Q: Which surface of the target, a Maf family protein from Pseudomonadota, does this 69-residue minibinder cover?

Target: MSKEKLVLASKSAARRAMLENAGVAFEVRVAGVDEDAIKARSRDLDAAALAVRLAEAKALAVSRDDEAAWVLGSDQTLAFDGGLISKAKTLEAARGRLKSMRGKTHHLHSGAALAVKGQVVWSGVDTVQMRMRDFSEAFL

Starting binder: MSFDAIAMRATLSNGEEAYFYIGYDKETKSVFLNEEGSPEYRYLRPGDKNYEEVKRHALSDDDEPITLN

A model of the two together, with the target as the first chain:
């Protein structure tokens, strides 16, 4: 029985594909994390730092129950106009936000963390700029 | 790193409509799509379900809604 294994604590298809393309053996195991509680006690963090904090929480949630695992946690946040954004509650609200985003840039922050034996040993963030074309309302 | 994106309206498998950010990265030949406001990505590769349809939409001025699985 192997004493070391890599666990991906995320359902992210992008993270899974990256590990597969690198030829890394791993398994997927996701534990419940109360993201709303984390966000509530982390309101002083910008969106990039929050993505890291969420990734750390996901890695720790799995790592604390598996001493042999190296656990990779991952999460993402979106930022627009200086603020964190989340899914709109209605299709009309989503449409309205898209109108305001035409021709403008928003940011996707991808946080990652590696935990072993219940401790984060590495973390980082990568940020992608997403430039919305100035599309016509017909796209909506 | 940066990507150009456009909005897409789509019907999900459960019958609900949603808006997506979509784009095409010609270096990797990957299509990305991300439900509006959600940080959760999908990347599609050639041969994946919906790849050609989303790619066509991302590269054109076509505004017709599509159905995603």
């Amino acid at each position: 029985m192997s004493k070391e294994k890599l666990v991906l604590a995320s359902k992210s298809a992008a993270r899974r594909a990256m590990l597969e393309n690198a030829g890394v053996a791993f398994e997927v195991r996701v534990a419940g994390v109360d993201e709303d509680a984390i966000k509530a006690r982390s309101r002083d963090l910008d969106a990039a730092a929050l993505a890291v904090r969420l990734a750390e929480a996901k890695a720790l949630a799995v790592s604390r129950d598996d001493e042999a695992a190296w656990v990779l946690g991952s999460d993402q946040t979106l930022a627009f106009d200086g603020g964190l954004i989340s899914k709109a509650k209605t299709l009309e609200a989503a449409r309205g936000r898209l109108k305001s985003m035409r021709g403008k840039t928003h940011h996707l922050h991808s946080g990652a963390a590696l935990a072993v034996k219940g401790q984060v040993v590495w973390s980082g963030v990568d940020t992608v700029q997403m430039r919305m074309r100035d599309f016509s309302e017909a796209f909506l | 790193m940066s990507f150009d994106a456009i909005a897409m309206r789509a019907t999900l498998s459960n019958g609900e409509e949603a808006y997506f950010y979509i784009g095409y990265d010609k270096e990797t030949k990957s299509v990305f799509l991300n439900e509006e406001g959600s940080p959760e990505y999908r990347y599609l590769r050639p041969g994946d379900k919906n790849y050609e349809e989303v790619k066509r939409h991302a590269l054109s001025d076509d505004d017709e809604p599509i159905t995603l699985n």

A: It covers an exposed strand edge, which pairs with its own first strand, and a largely hydrophobic patch on the neighbouring strands and helices. All structures and binding effects here are a model's predictions, not measurements.

Q: What does I6E/A7V/G37I/D63Y do?

A: It scores far below the start. The binder's Ile6 and Asp63 originally touch target Phe139, and its Gly37 forms a backbone hydrogen bond with target Lys87. Isoleucine may crowd that loop, but the mutant cannot be placed reliably, so the cause is uncertain.

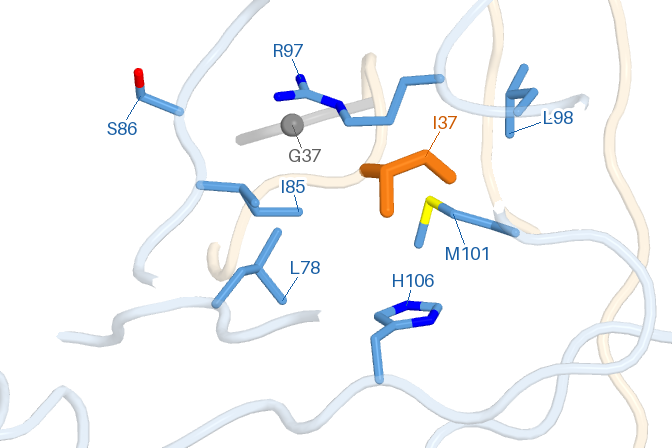
G37I overlaid on the earlier pose near target Leu78, Arg97 and His106, with the old side chain gray, the new orange and target residues blue. Throughout, dashed lines are the polar contacts of just the one model drawn; some don't hold up in repeat predictions, and the text doesn't count them.

Q: And I6W/A7L/R9I/E36D?

A: Predicted affinity decreases sharply, with no dependable bound structure. Binder Ala7 starts against target Leu98 and Phe135, while binder Glu36 pairs with target Arg97. Extra bulk or a shorter acid could each be responsible.

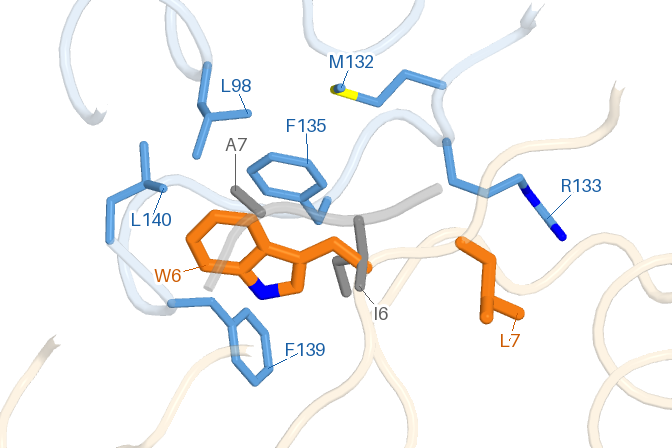
I6W and A7L beside target Leu98, Phe135 and Phe139.

Q: How about A7V/Y19R/E36A/A58R?

A: It comes out behind in the prediction. Tyr19, on the binder's second strand, lies across target Leu91, Ala94, Arg95, Leu98 and Leu140. Arginine keeps only part of that packing and brings positive charge near target Arg95. Binder Ala36 also loses the salt bridge, and Arg58 the backbone bond to target Arg133.

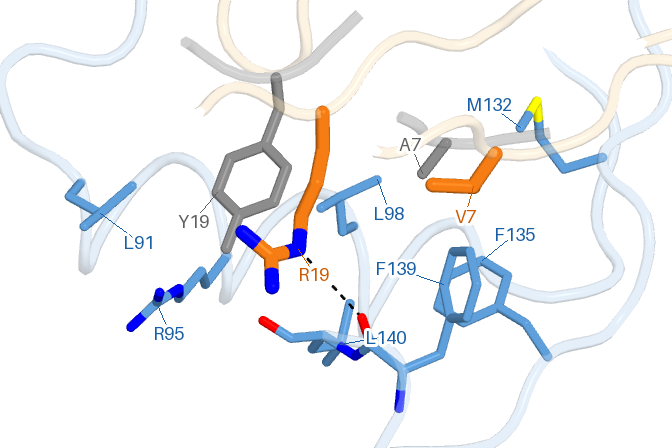
Y19R and A7V near target Leu91, Arg95 and Leu98.

Q: What happens with A7V/R9S/F32L/D63S?

A: It scores about level, so the start remains the working design. Binder Val7 additionally reaches target Phe139, while Ser9 gives up a hydrogen bond to target Leu140. The binder's Leu32 and Ser63 keep their predecessors' partners.

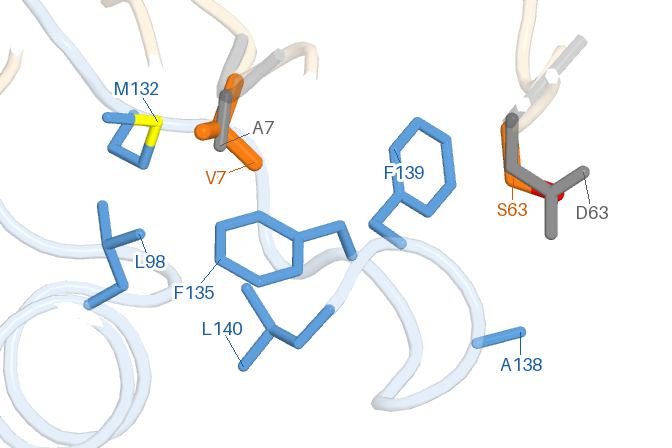
A7V and D63S with target Phe135, Ala138 and Phe139.

Q: And F3L alone?

A: Predicted affinity increases, and this becomes the working design. Leucine preserves the first strand's backbone bonds to target Gln129 and Arg131, and rests on target Met130 as well as Val128. It may fit that hydrophobic spot more easily in this setting.

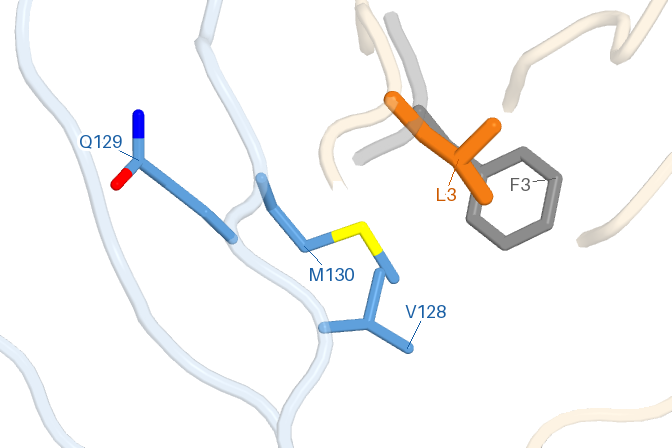
F3L against target Val128, Gln129 and Met130.

Q: What does E36V do?

A: It is predicted to weaken binding greatly. Valine in this binder loop still touches target Ala94 and Leu98, but cannot make glutamate's salt bridge with target Arg97. Leaving that charge unpartnered probably contributes.

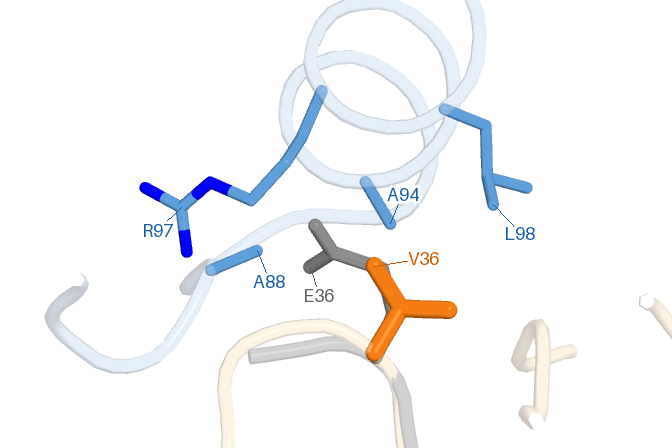
E36V near target Ala94, Arg97 and Leu98.

Q: How does A7V/A18L/S38R/A58E fare?

A: It is far inferior by the score, and its placement is unreliable. Binder Ser38 sits against target Lys87 in the working design, so arginine might be repelled there, though the other edits could matter too.

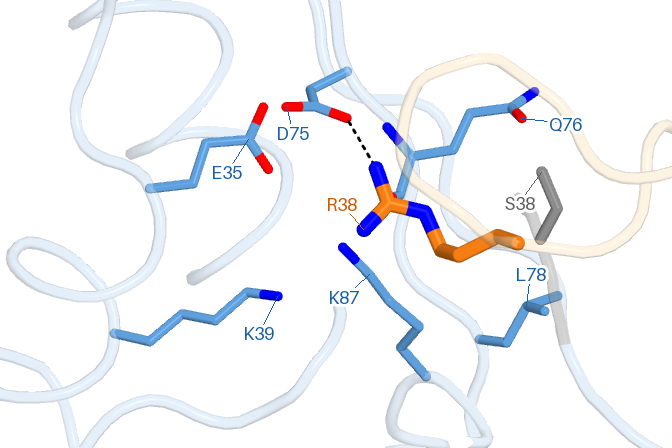
S38R near target Asp75, Gln76 and Lys87.

Q: What about M1K/L3D/Y43F/D63W?

A: Predicted affinity is essentially unchanged, and the mutant is set aside. The binder's first strand loses its backbone bonds to target Gln129 and its packing against target Val128 and Met130. Binder Trp63 adds a hydrogen bond to target Phe139's backbone, possibly compensating, while Phe43 makes no lasting contact.

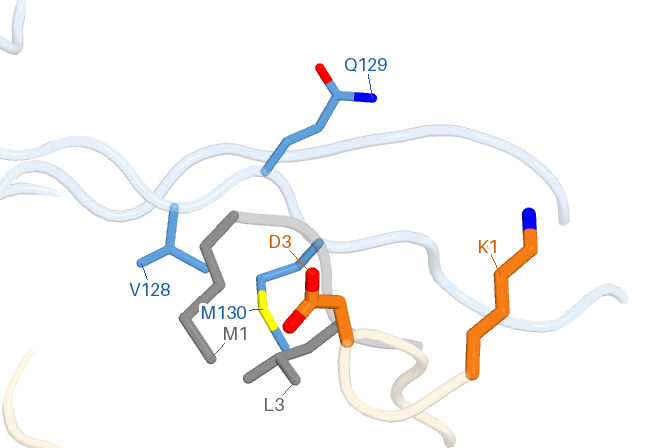
L3D and M1K beside target Val128, Gln129 and Met130.

Q: And Y41N/D62A?

A: It scores below the working design. Binder Asn41 touches target Leu108 as tyrosine does, and binder position 62 only grazes target Phe139 either way. These contacts leave the drop unexplained, although binder Ser60 loses a bond to target Arg133.

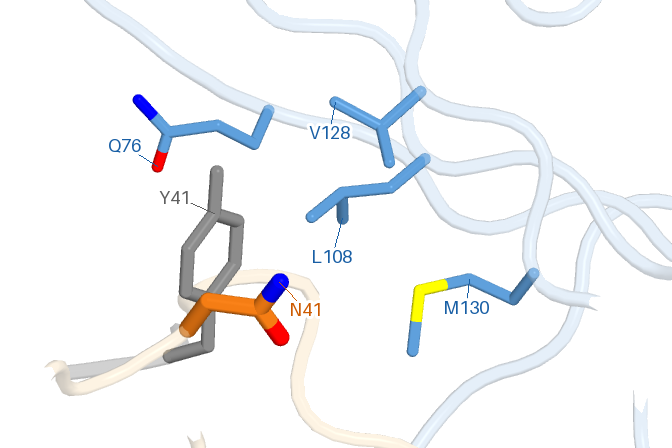
Y41N near target Gln76, Leu108 and Met130.

Q: What comes of L3I/S38A/S60D/D62E?

A: It comes out far behind in the prediction. Binder Ile3 keeps leucine's contacts, but the loops change: Ala38 loosens from target Lys87, Asp60 loses the bond to target Arg133, and Pro39 leaves target Gln76 and Thr77. These losses may outweigh new hydrogen bonds from binder Tyr41.

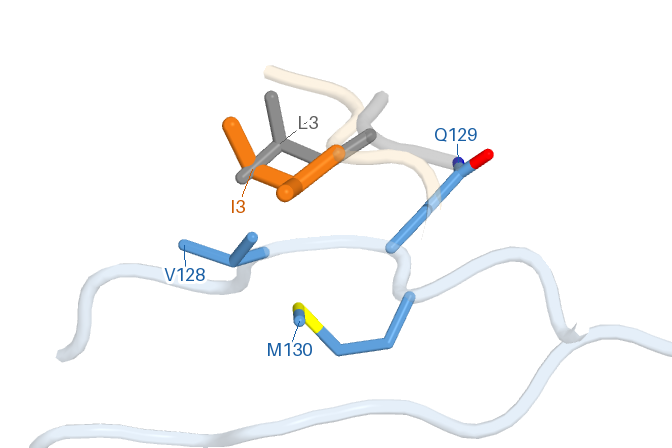
L3I against target Val128, Gln129 and Met130.

Q: How about L3F/Y21D/Y41N/D63P?

A: It is superior by the score, and all four edits carry forward. On the binder's second strand, Asp21 trades tyrosine's packing against target Leu98 and Met101 for a hydrogen bond to target His106 and contact with Met130. Binder Asn41 now bonds to target Gln76 and Ser110, the restored Phe3 reaches target Met130, and Pro63 rests on target Phe139. Y41N also appears in a losing mutant, so its value may depend on its neighbours.

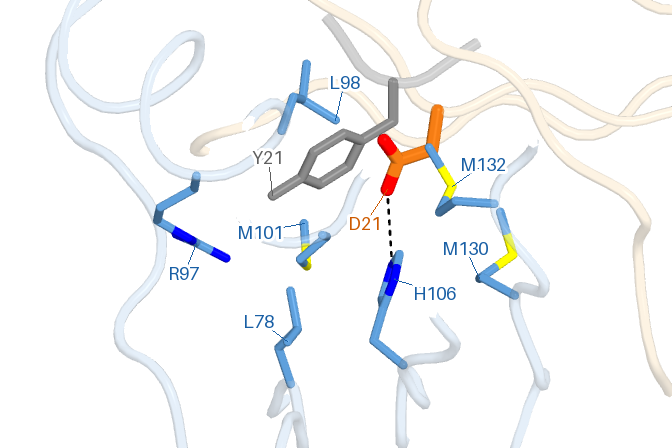
Y21D among target His106, Met130 and Met132.

Q: What does F3S/E36K do?

A: Predicted affinity decreases steeply, and no trustworthy complex emerges. Serine presumably forfeits packing against target Val128 and Met130, while lysine replaces the partner of target Arg97 with a like charge.

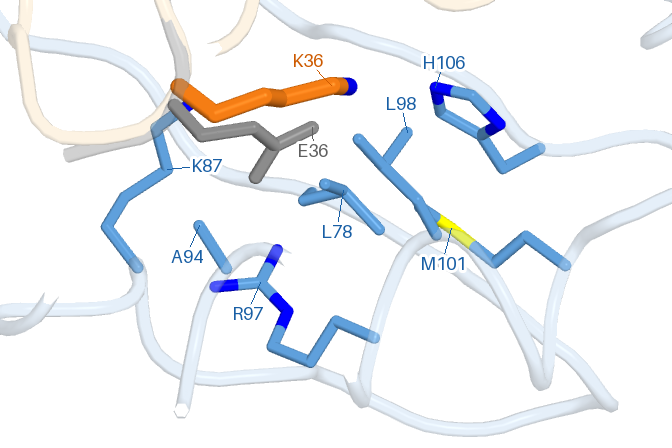
E36K overlaid on the earlier pose near target Lys87, Arg97 and Leu98.

Q: And S2T/Y43M?

A: The pair is predicted to strengthen binding and joins the working design. Binder Thr2 exchanges serine's hydrogen bond to target Gln129 for packing against Gln129 and Arg131, and threonine generally suits strands. Binder Met43 has no stable target contact, yet nearby Ser38 and Pro39 gain backbone bonds to target Gln76, so either edit could help. Binder Glu36 loses its salt bridge despite the gain.

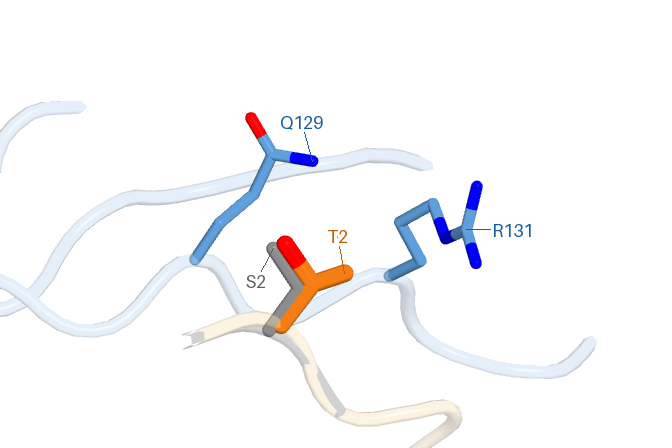
S2T beside target Gln129 and Arg131.

Q: What about E36T?

A: It scores below the working design. Threonine keeps glutamate's contacts with target Ala94 and Leu98, but binder Asp21 loses hold of target His106 and Met130. With no salt bridge to lose here, the result suggests glutamate also supports the surrounding interface.

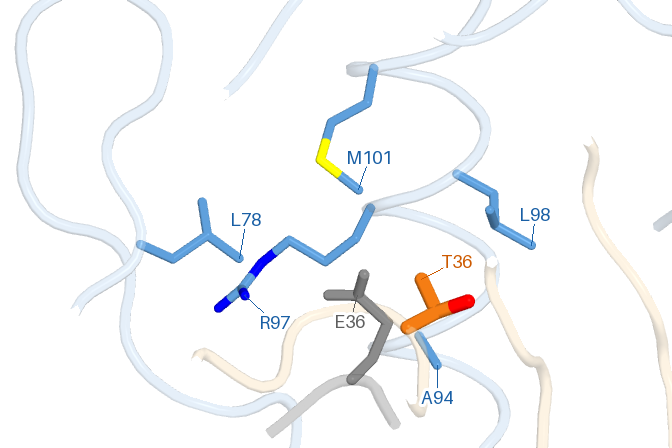
E36T near target Ala94, Arg97 and Leu98.

Q: How does M1Y/D61M fare?

A: It is far inferior by the score. Binder Tyr1 keeps the backbone bond to target Gln129, and Met61 merely brushes target Arg133 and Phe139, which explains little. The binder's Ala5, Asp21 and Phe32 lose some packing along the target's edge strand, perhaps reflecting a shifted fit.

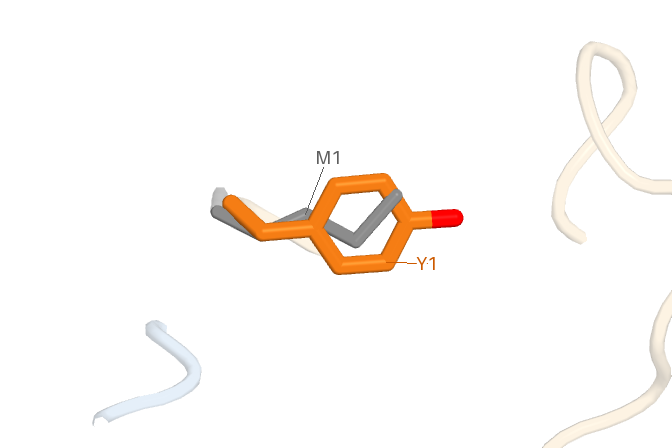
M1Y, with no target residue near enough to be drawn.

Q: And P39R?

A: It scores about the same and is not kept. Binder Arg39 forms salt bridges with the target's Glu35 and Asp75 but also approaches the target's Lys58 and Lys87, so attraction and repulsion may cancel.

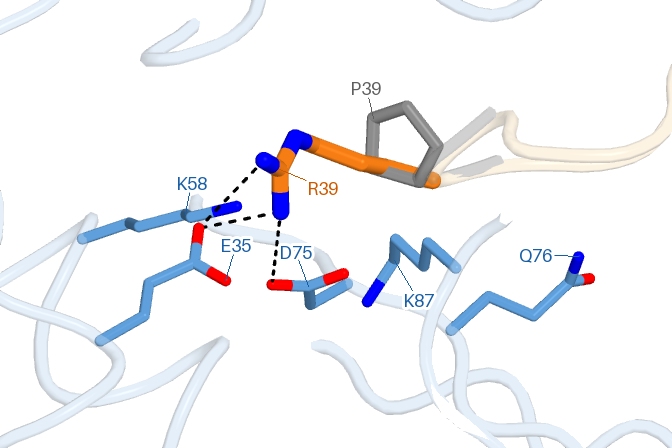
P39R among target Glu35, Lys58, Asp75 and Lys87.

Q: Which design is best overall?

A: The one carrying S2T/Y21D/Y41N/Y43M/D63P, which scores far above the start and has a confidently predicted interface.

Final binder: MTFDAIAMRATLSNGEEAYFDIGYDKETKSVFLNEEGSPENRMLRPGDKNYEEVKRHALSDDPEPITLN

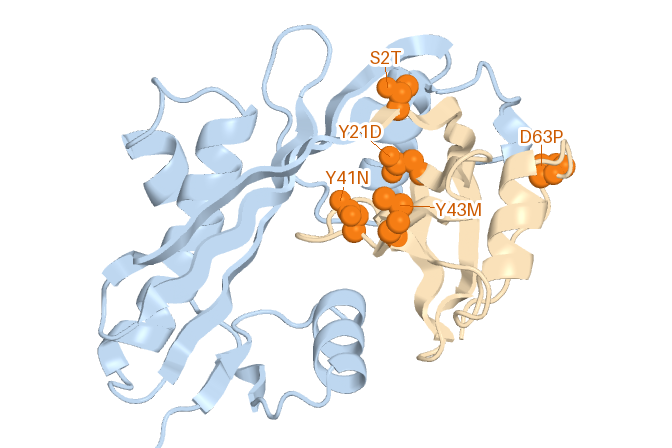
The final complex, with the target pale blue, the binder pale orange and side chains that differ from the start as orange spheres.

Q: What does this target want from a binder?

A: The predictions favor a first strand whose backbone pairs with target Gln129, Arg131 and Arg133, with phenylalanine or leucine at binder position 3 over target Val128 and Met130. The binder's Ile6, small Ala7 and aromatic Tyr19 cover the hydrophobic patch around target Leu98, Phe135 and Phe139. In combination, short polar side chains at binder positions 21 and 41 suit target His106, Gln76 and Ser110, and binder Thr2 is favored together with Met43.

They also favor keeping binder Glu36, since every mutant replacing it falls behind. Positive charges near target Lys87, Arg95 or Arg97 accompany no improvement when introduced by an edit, and much bulkier residues at binder positions 6, 7 or 37 look risky, though both cautions rest mostly on mutants with several edits.